# Side-chain replacements in a minibinder for archaeal prefoldin subunit alpha

A lone tyrosine marks one end of a long helical site on archaeal prefoldin subunit alpha, where hydrophobic side chains run between charged ones. A 70-residue minibinder meets this site mainly through its first helix. All structures here are computed, and every statement about binding is a prediction from a modeled interface, not a measurement.

Target sequence: MSGTSKEELYTELKALDEEVKALNSHLERIDEQLSELGSSKRVVNEFSELKKGEELRVLLSSGIYVKAELADTKNLMVNVGANVSVEKTPEEVAKILDSQLVELSGYRESLVGQMRTIIKRIEEIQKEFE

Starting binder: MSKEERRLVRRALALAQLITTFYEQREILLPLLEKAAERGDPEEARMLQRIWQEIRLRFHQAFREIKEED

The predicted pose of the binder on its target:
């Protein structure tokens, strides 16, 4: 172990421990986002089975709902960023949600890969302490 | 290796390995659950769902124990 002291390895180990915690926090947030996207996709799929005039409950605020009737079965209003909404068919929305699910799942897999790299480095540090 | 160093190595490694294993198990089981639902085999789907719920429960219990060790 030329040039690397045990104090330096301990400092690196503390940094790796903090990185594990940070990655876990990221993974938790990603899982929440994936769950929200999955729920949105489920709602969009169920929407495509509804008929015009069908009664819905629309949330106004905290446990308060109003009865409403479905007016448009062809299009959903989708926020595409910057408070801009566009009309899209349920099929188009499902496709967008699928794309977002794939991208976010790929990012999650990348973070898990980073976790494997950290494990390997911790094991190497452990061997240096013998 | 000091007690503090040994504790840190053990905790960091246990936590990282626990998280990695959980996500790897999820990657295996969720496609199987999806296929069971598509085949319309409710007994298989219930069995796989029970297994997945048990994995999630054990993960959260282990995660809490590792964090509370500190």
């Amino acid at each position: 172990m030329s040039g690397t002291s045990k104090e330096e390895l301990y400092t690196e180990l503390k940094a790796l421990d903090e990185e594990v915690k940070a990655l876990n926090s990221h993974l938790e947030r990603i899982d929440e986002q994936l769950s929200e996207l999955g729920s949105s996709k489920r709602v969009v799929n169920e929407f495509s089975e509804l008929k015009k005039g069908e009664e819905l409950r629309v949330l106004l605020s905290s446990g308060i709902y109003v009865k409403a009737e479905l007016a448009d079965t062809k299009n959903l209003m989708v926020n595409v960023g910057a408070n801009v909404s566009v009309e899209k068919t349920p099929e188009e929305v499902a496709k967008i949600l699928d794309s977002q699910l794939v991208e976010l799942s790929g990012y999650r897999e990348s973070l898990v890969g980073q976790m494997r790299t950290i494990i390997k480095r911790i094991e190497e540090i452990q061997k240096e302490f013998e | 290796m000091s007690k503090e160093e040994r504790r840190l190595v053990r905790r960091a490694l246990a936590l990282a390995q626990l998280i990695t294993t959980f996500y790897e198990q999820r990657e295996i089981l969720l496609p199987l659950l999806e296929k069971a639902a598509e085949r319309g085999d409710p007994e298989e789907a219930r069995m796989l769902q029970r297994i997945w719920q048990e994995i999630r429960l054990r993960f959260h219990q282990a995660f809490r124990e590792i964090k509370e060790e500190d």

Each step makes replacements in the binder and is compared with the incumbent, the best design so far.

## The Y10 end of the target and the central hydrophobic strip

The first step, E4R/A45F, increases predicted affinity and becomes the incumbent. Binder R4 keeps the glutamate's hydrogen bond to target Y10 and also lies against that residue. Position 45, in the binder's second helix, has no stable target contact before or after. The added packing is a plausible cause, but neither replacement is tested alone.

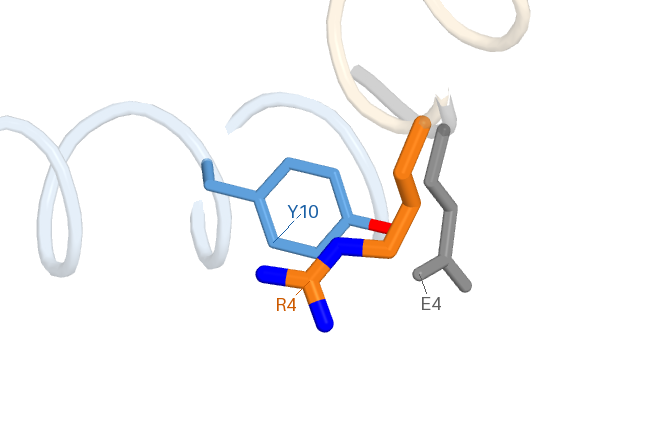
E4R beside target Y10, with the old side chain in gray, the new one in orange and the target's residues in blue. Dashes in these pictures mark polar contacts in a single prediction; the text follows the consensus of the predictions, so the two can differ.

L15M leaves predicted affinity about the same and is not kept. Methionine rests on target V20 as leucine does, suggesting that either flexible hydrophobic side chain serves. Binder R4 loses its hydrogen bond to target Y10 without evident cost.

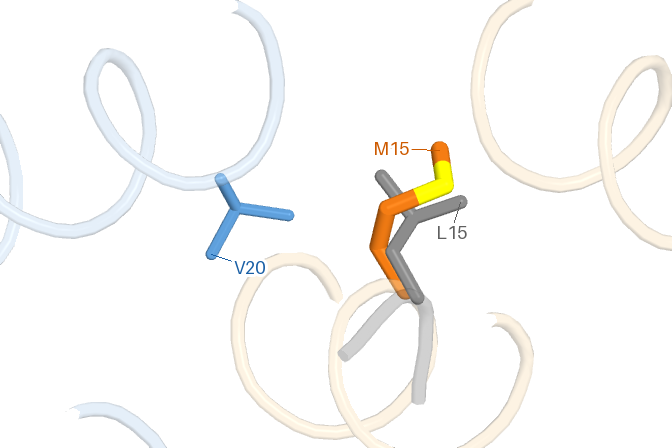
L15M beside target V20.

With R4K/L8I, predicted affinity decreases. Lysine only grazes target Y10, while the β-branched isoleucine retains target Y10 and L13 but no longer reaches K14 and D17. Binder V9 also loses target F129. Sparser packing probably explains the decline, although the share of each replacement is unknown.

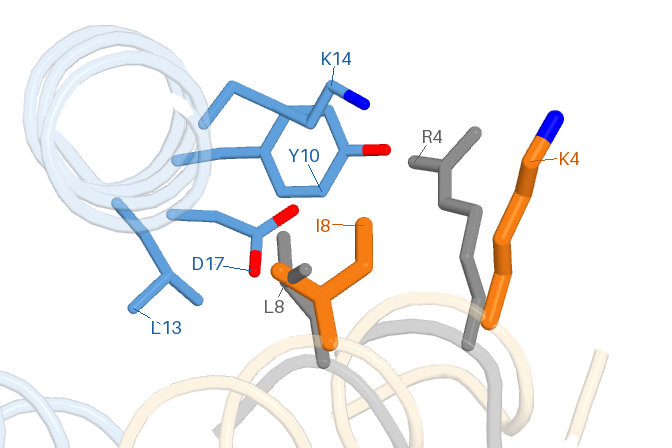
R4K/L8I with target Y10, L13, K14 and D17.

Predicted affinity holds roughly steady with T20L, so threonine stays. Leucine settles against target M115, R116 and I119, which the incumbent's threonine merely brushes. The contacts do not explain why this fuller packing brings no gain.

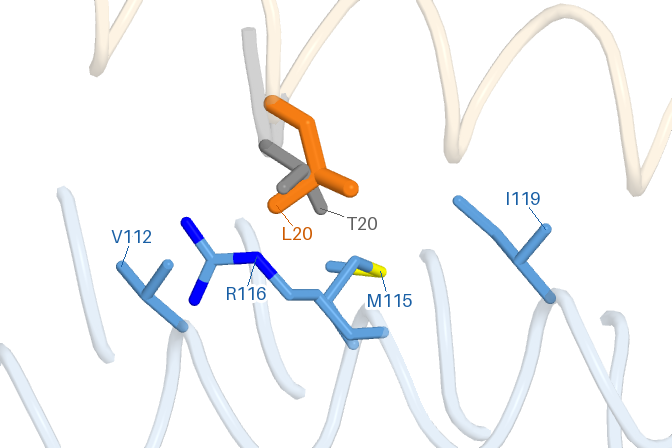
T20L among target V112, M115, R116 and I119.

L15Y decreases predicted affinity. The leucine's packing against target V20 gives way to glancing contact with D17, V20 and K21. Since methionine is tolerated here, the bulky, rigid ring seems a poorer fit than a flexible chain. Binder V9 and L13 also lose contact with target F129 and E123, respectively.

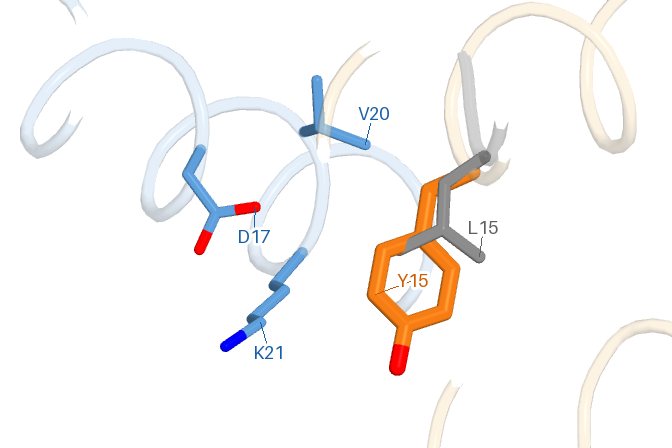
L15Y near target D17, V20 and K21.

## The charged borders of the strip

E24L causes a large decrease in predicted affinity. Binder E24 forms a salt bridge with target R116, which leucine cannot supply, and the variant cannot be placed reliably on the target. The charge pair may therefore help hold the first helix in register.

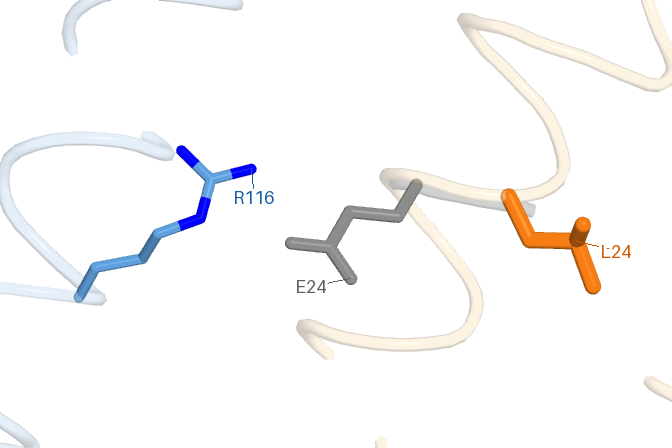
E24L near target R116, with the variant laid onto the earlier design's pose.

After R11S, predicted affinity is essentially unchanged and the incumbent stands. Binder R11 pairs with target D17 but also sits near the positive K21, whereas serine makes no lasting contact. Losing an attraction and a repulsion together may leave little net effect.

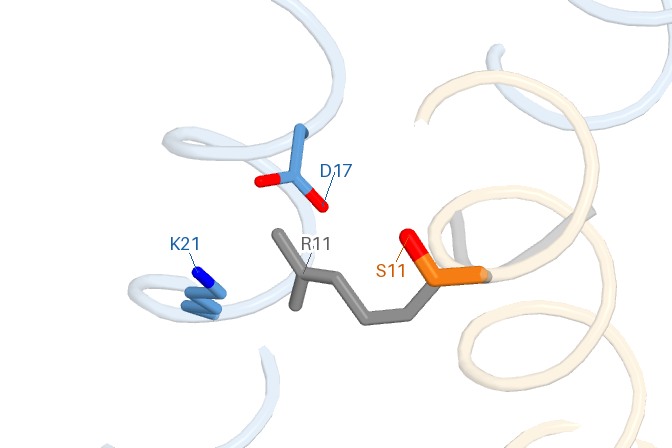
R11S with target D17 and K21.

E27K makes little difference to predicted affinity and is set aside. Lysine turns a like-charge approach to target E109 into a salt bridge with packing, while binder V9 loses target F129. These changes may offset each other, or the new pair may barely repay the cost of shedding water from its charges.

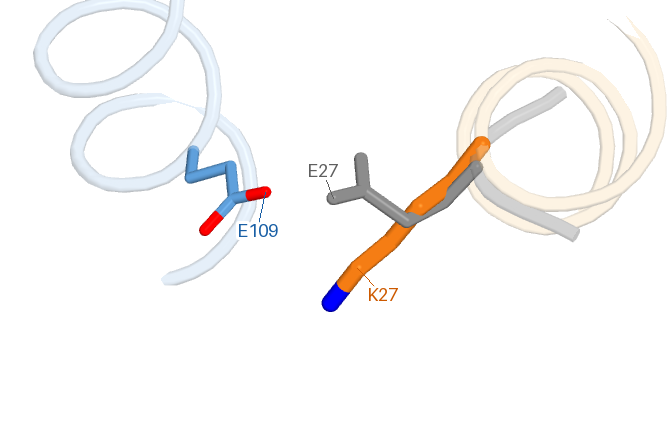
E27K beside target E109.

Predicted affinity decreases with T20I/R26E. Isoleucine lies against target M115 and R116, and binder V9 loses target F129. At binder position 26, arginine pairs with target D31 while lying near the like-charged R108; glutamate pairs with R108 and faces the negative D31. The reversal is a reasonable suspect, given that leucine is tolerated at position 20, but this step does not isolate it.

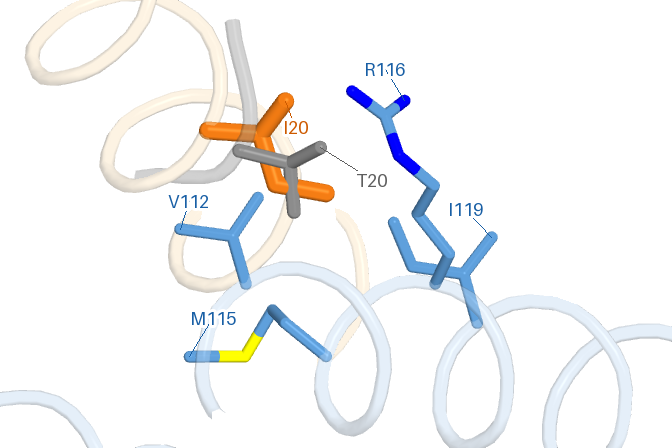
T20I among target V112, M115, R116 and I119.

For Q17M/E24Y, predicted affinity decreases steeply. In the incumbent, binder Q17 rests on target I119 and binder E24 pairs with target R116. The variant has no dependable bound arrangement, so its contacts cannot be read. The resemblance to E24L points toward the missing carboxylate.

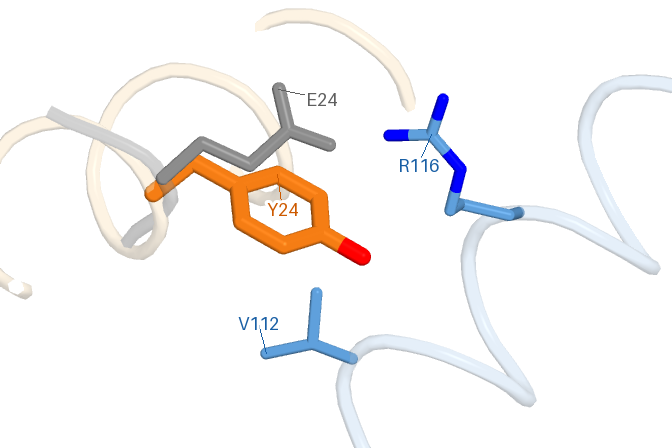
E24Y near target V112 and R116.

E24P/F63W sharply decreases predicted affinity and leaves the binder's placement uncertain. Proline removes the charge facing target R116 and tends to disrupt helices. Tryptophan enlarges a second-helix side chain that previously lay against target N24. Either could contribute, so the step says little about tryptophan alone.

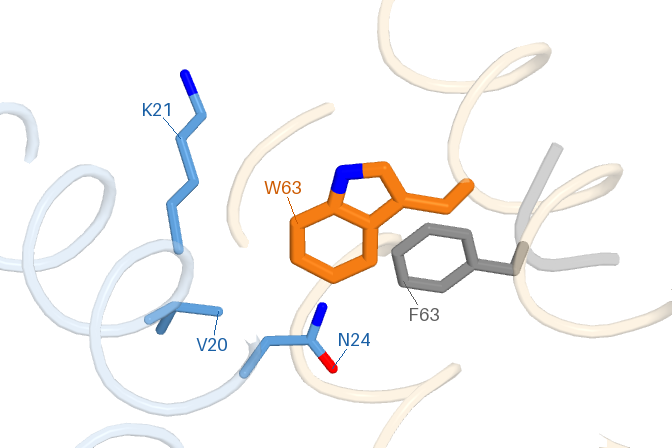
F63W near target V20, K21 and N24.

On its own, Q17R increases predicted affinity and is carried forward. Arginine preserves the glutamine's contact with target I119 and adds a salt bridge to target E123. It appears well suited to this boundary, offering an aliphatic stem to the hydrophobic residue and a positive tip to the acid one helical turn away.

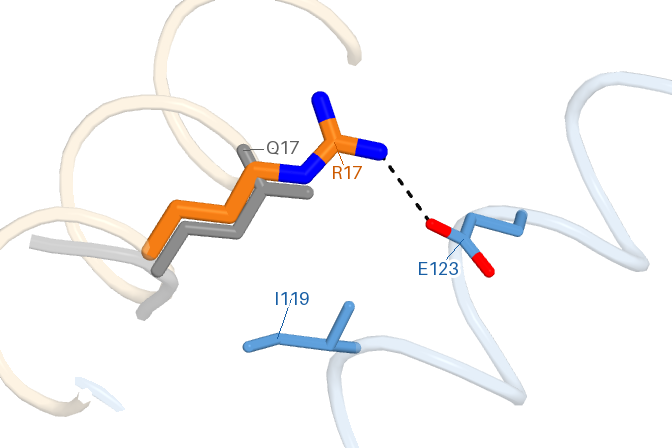
Q17R with target I119 and E123.

A large decrease in predicted affinity follows R4L/E24R. Leucine cannot make the side-chain hydrogen bond to target Y10, and arginine puts a positive charge where the binder formerly paired with target R116. No reliable complex emerges. The two effects are not separated, but every variant lacking binder E24 has shared this outcome.

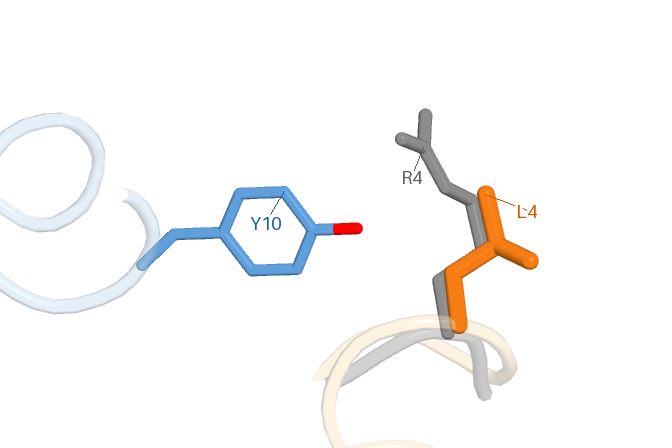
R4L beside target Y10.

## The center of the interface

I19V increases predicted affinity and gives the next incumbent. Valine, one carbon smaller, keeps the contacts with target N24 and M115. Elsewhere, binder K67 in the second helix now meets target K21, and binder L15 loses its packing against target V20. The smaller side chain may let the helices settle differently, though the local contacts alone do not explain the gain.

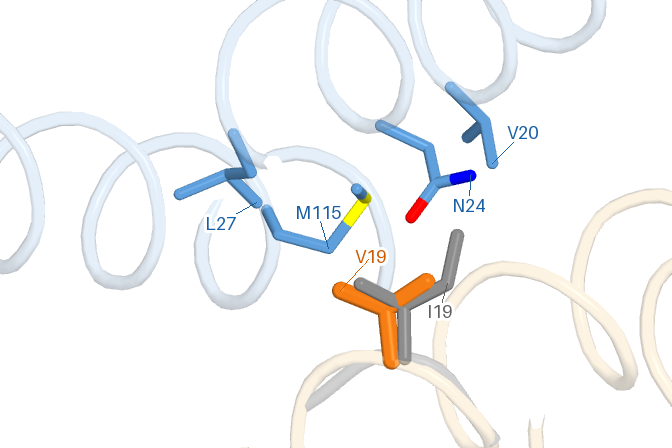
I19V among target V20, N24, L27 and M115.

With A12T, predicted affinity stays about level, and alanine is retained. Threonine keeps the contact with target D17, adds a hydrogen bond to it and reaches target I122. The cost of partly burying a hydroxyl may cancel these additions.

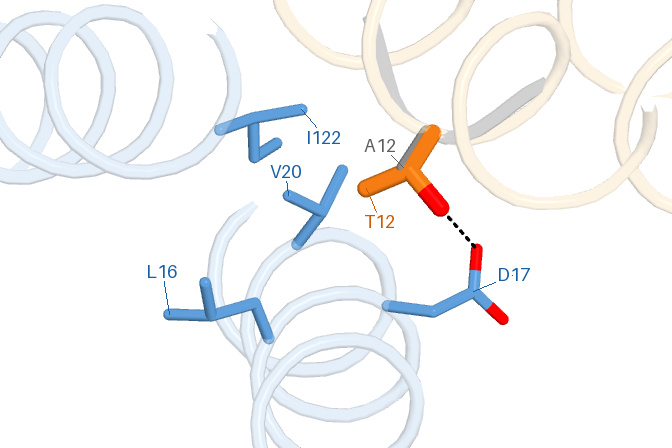
A12T with target L16, D17, V20 and I122.

R17M scarcely shifts predicted affinity, so arginine remains. Methionine maintains the contact with target I119 but gives up the salt bridge to E123. That bridge thus appears dispensable: methionine may compensate through better hydrophobic contact, and a long side chain over I119 may be what both residues provide.

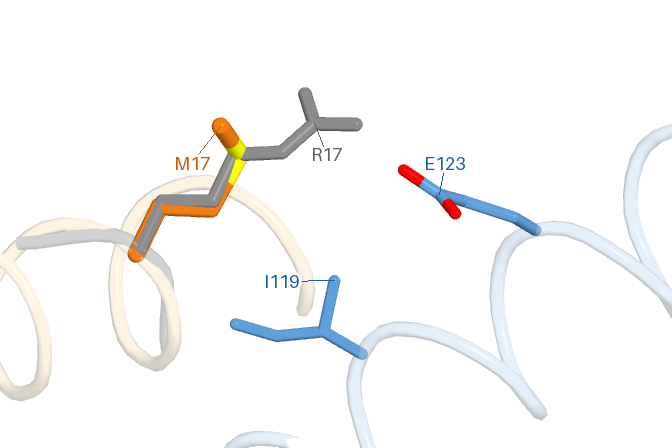
R17M with target I119 and E123.

## The end bearing target D31 and R108

R26D greatly decreases predicted affinity. Aspartate trades the salt bridge with target D31 for one with target R108, and binder R56 pairs with D31 instead. Neither new bridge appears to make up for the original. Together with the earlier variant containing R26E, this suggests that the position suits a long, positive side chain better than an acid.

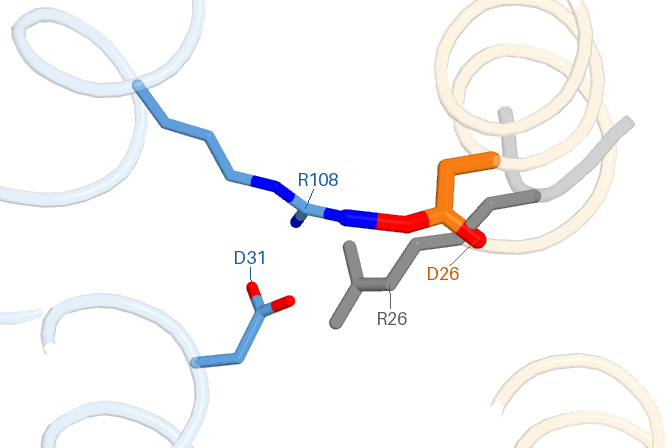
R26D with target D31 and R108.

Under Y23L/L30R, predicted affinity decreases substantially. Binder Y23 spans target L27, D31, R108 and V112 and hydrogen-bonds to D31, whereas leucine only skims them. Binder position 30 has no persistent target contact in either form. Binder R26 gains packing against target D31, binder E27 leaves target E109 to pair with R108, and binder R17 loses target I119. Loss of the tyrosine is the likeliest cause, although an effect of L30R cannot be excluded.

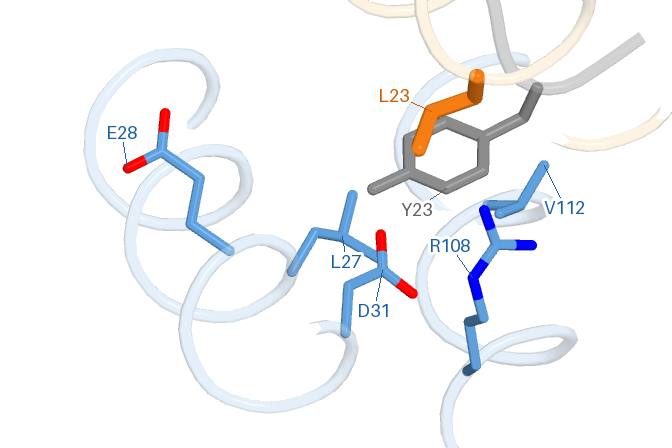
Y23L among target L27, E28, D31, R108 and V112.

## The interface as a whole

The best design carries E4R/Q17R/I19V/A45F. Its predicted affinity is far higher than that of the starting binder, and its interface is modeled with confidence.

Final binder: MSKRERRLVRRALALARLVTTFYEQREILLPLLEKAAERGDPEEFRMLQRIWQEIRLRFHQAFREIKEED

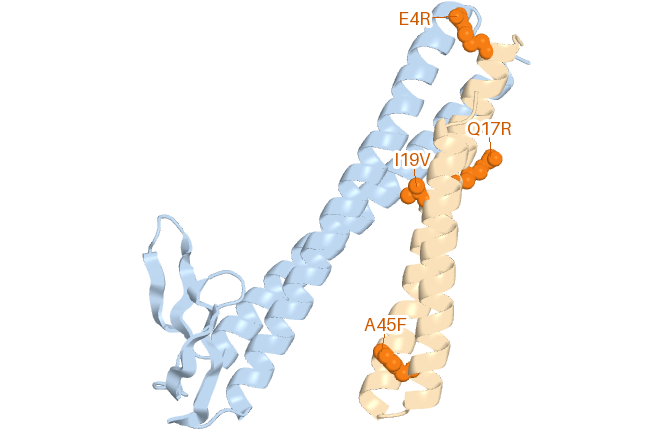
The final complex, with the target in pale blue, the binder in pale orange and side chains that differ from the start as orange spheres.

The predictions favor a long binder helix that covers the target's hydrophobic strip with L8, V9, L13 and A16 and makes specific polar contacts farther along. Binder E24 opposite target R116 and binder R26 opposite target D31 have the most direct support. Paired replacements also argue for keeping binder Y23, with its broad ring and hydroxyl, and binder R4 and L8 against target Y10.

In the middle of the binder helix, the predictions favor a compact valine at 19, a long arginine or methionine at 17, and leucine or methionine rather than tyrosine at 15. They disfavor removing the acid at 24 or introducing one at 26. The extra contacts tried at binder positions 12, 20 and 27 bring no predicted gain, so a new contact is not sufficient reason to keep a replacement.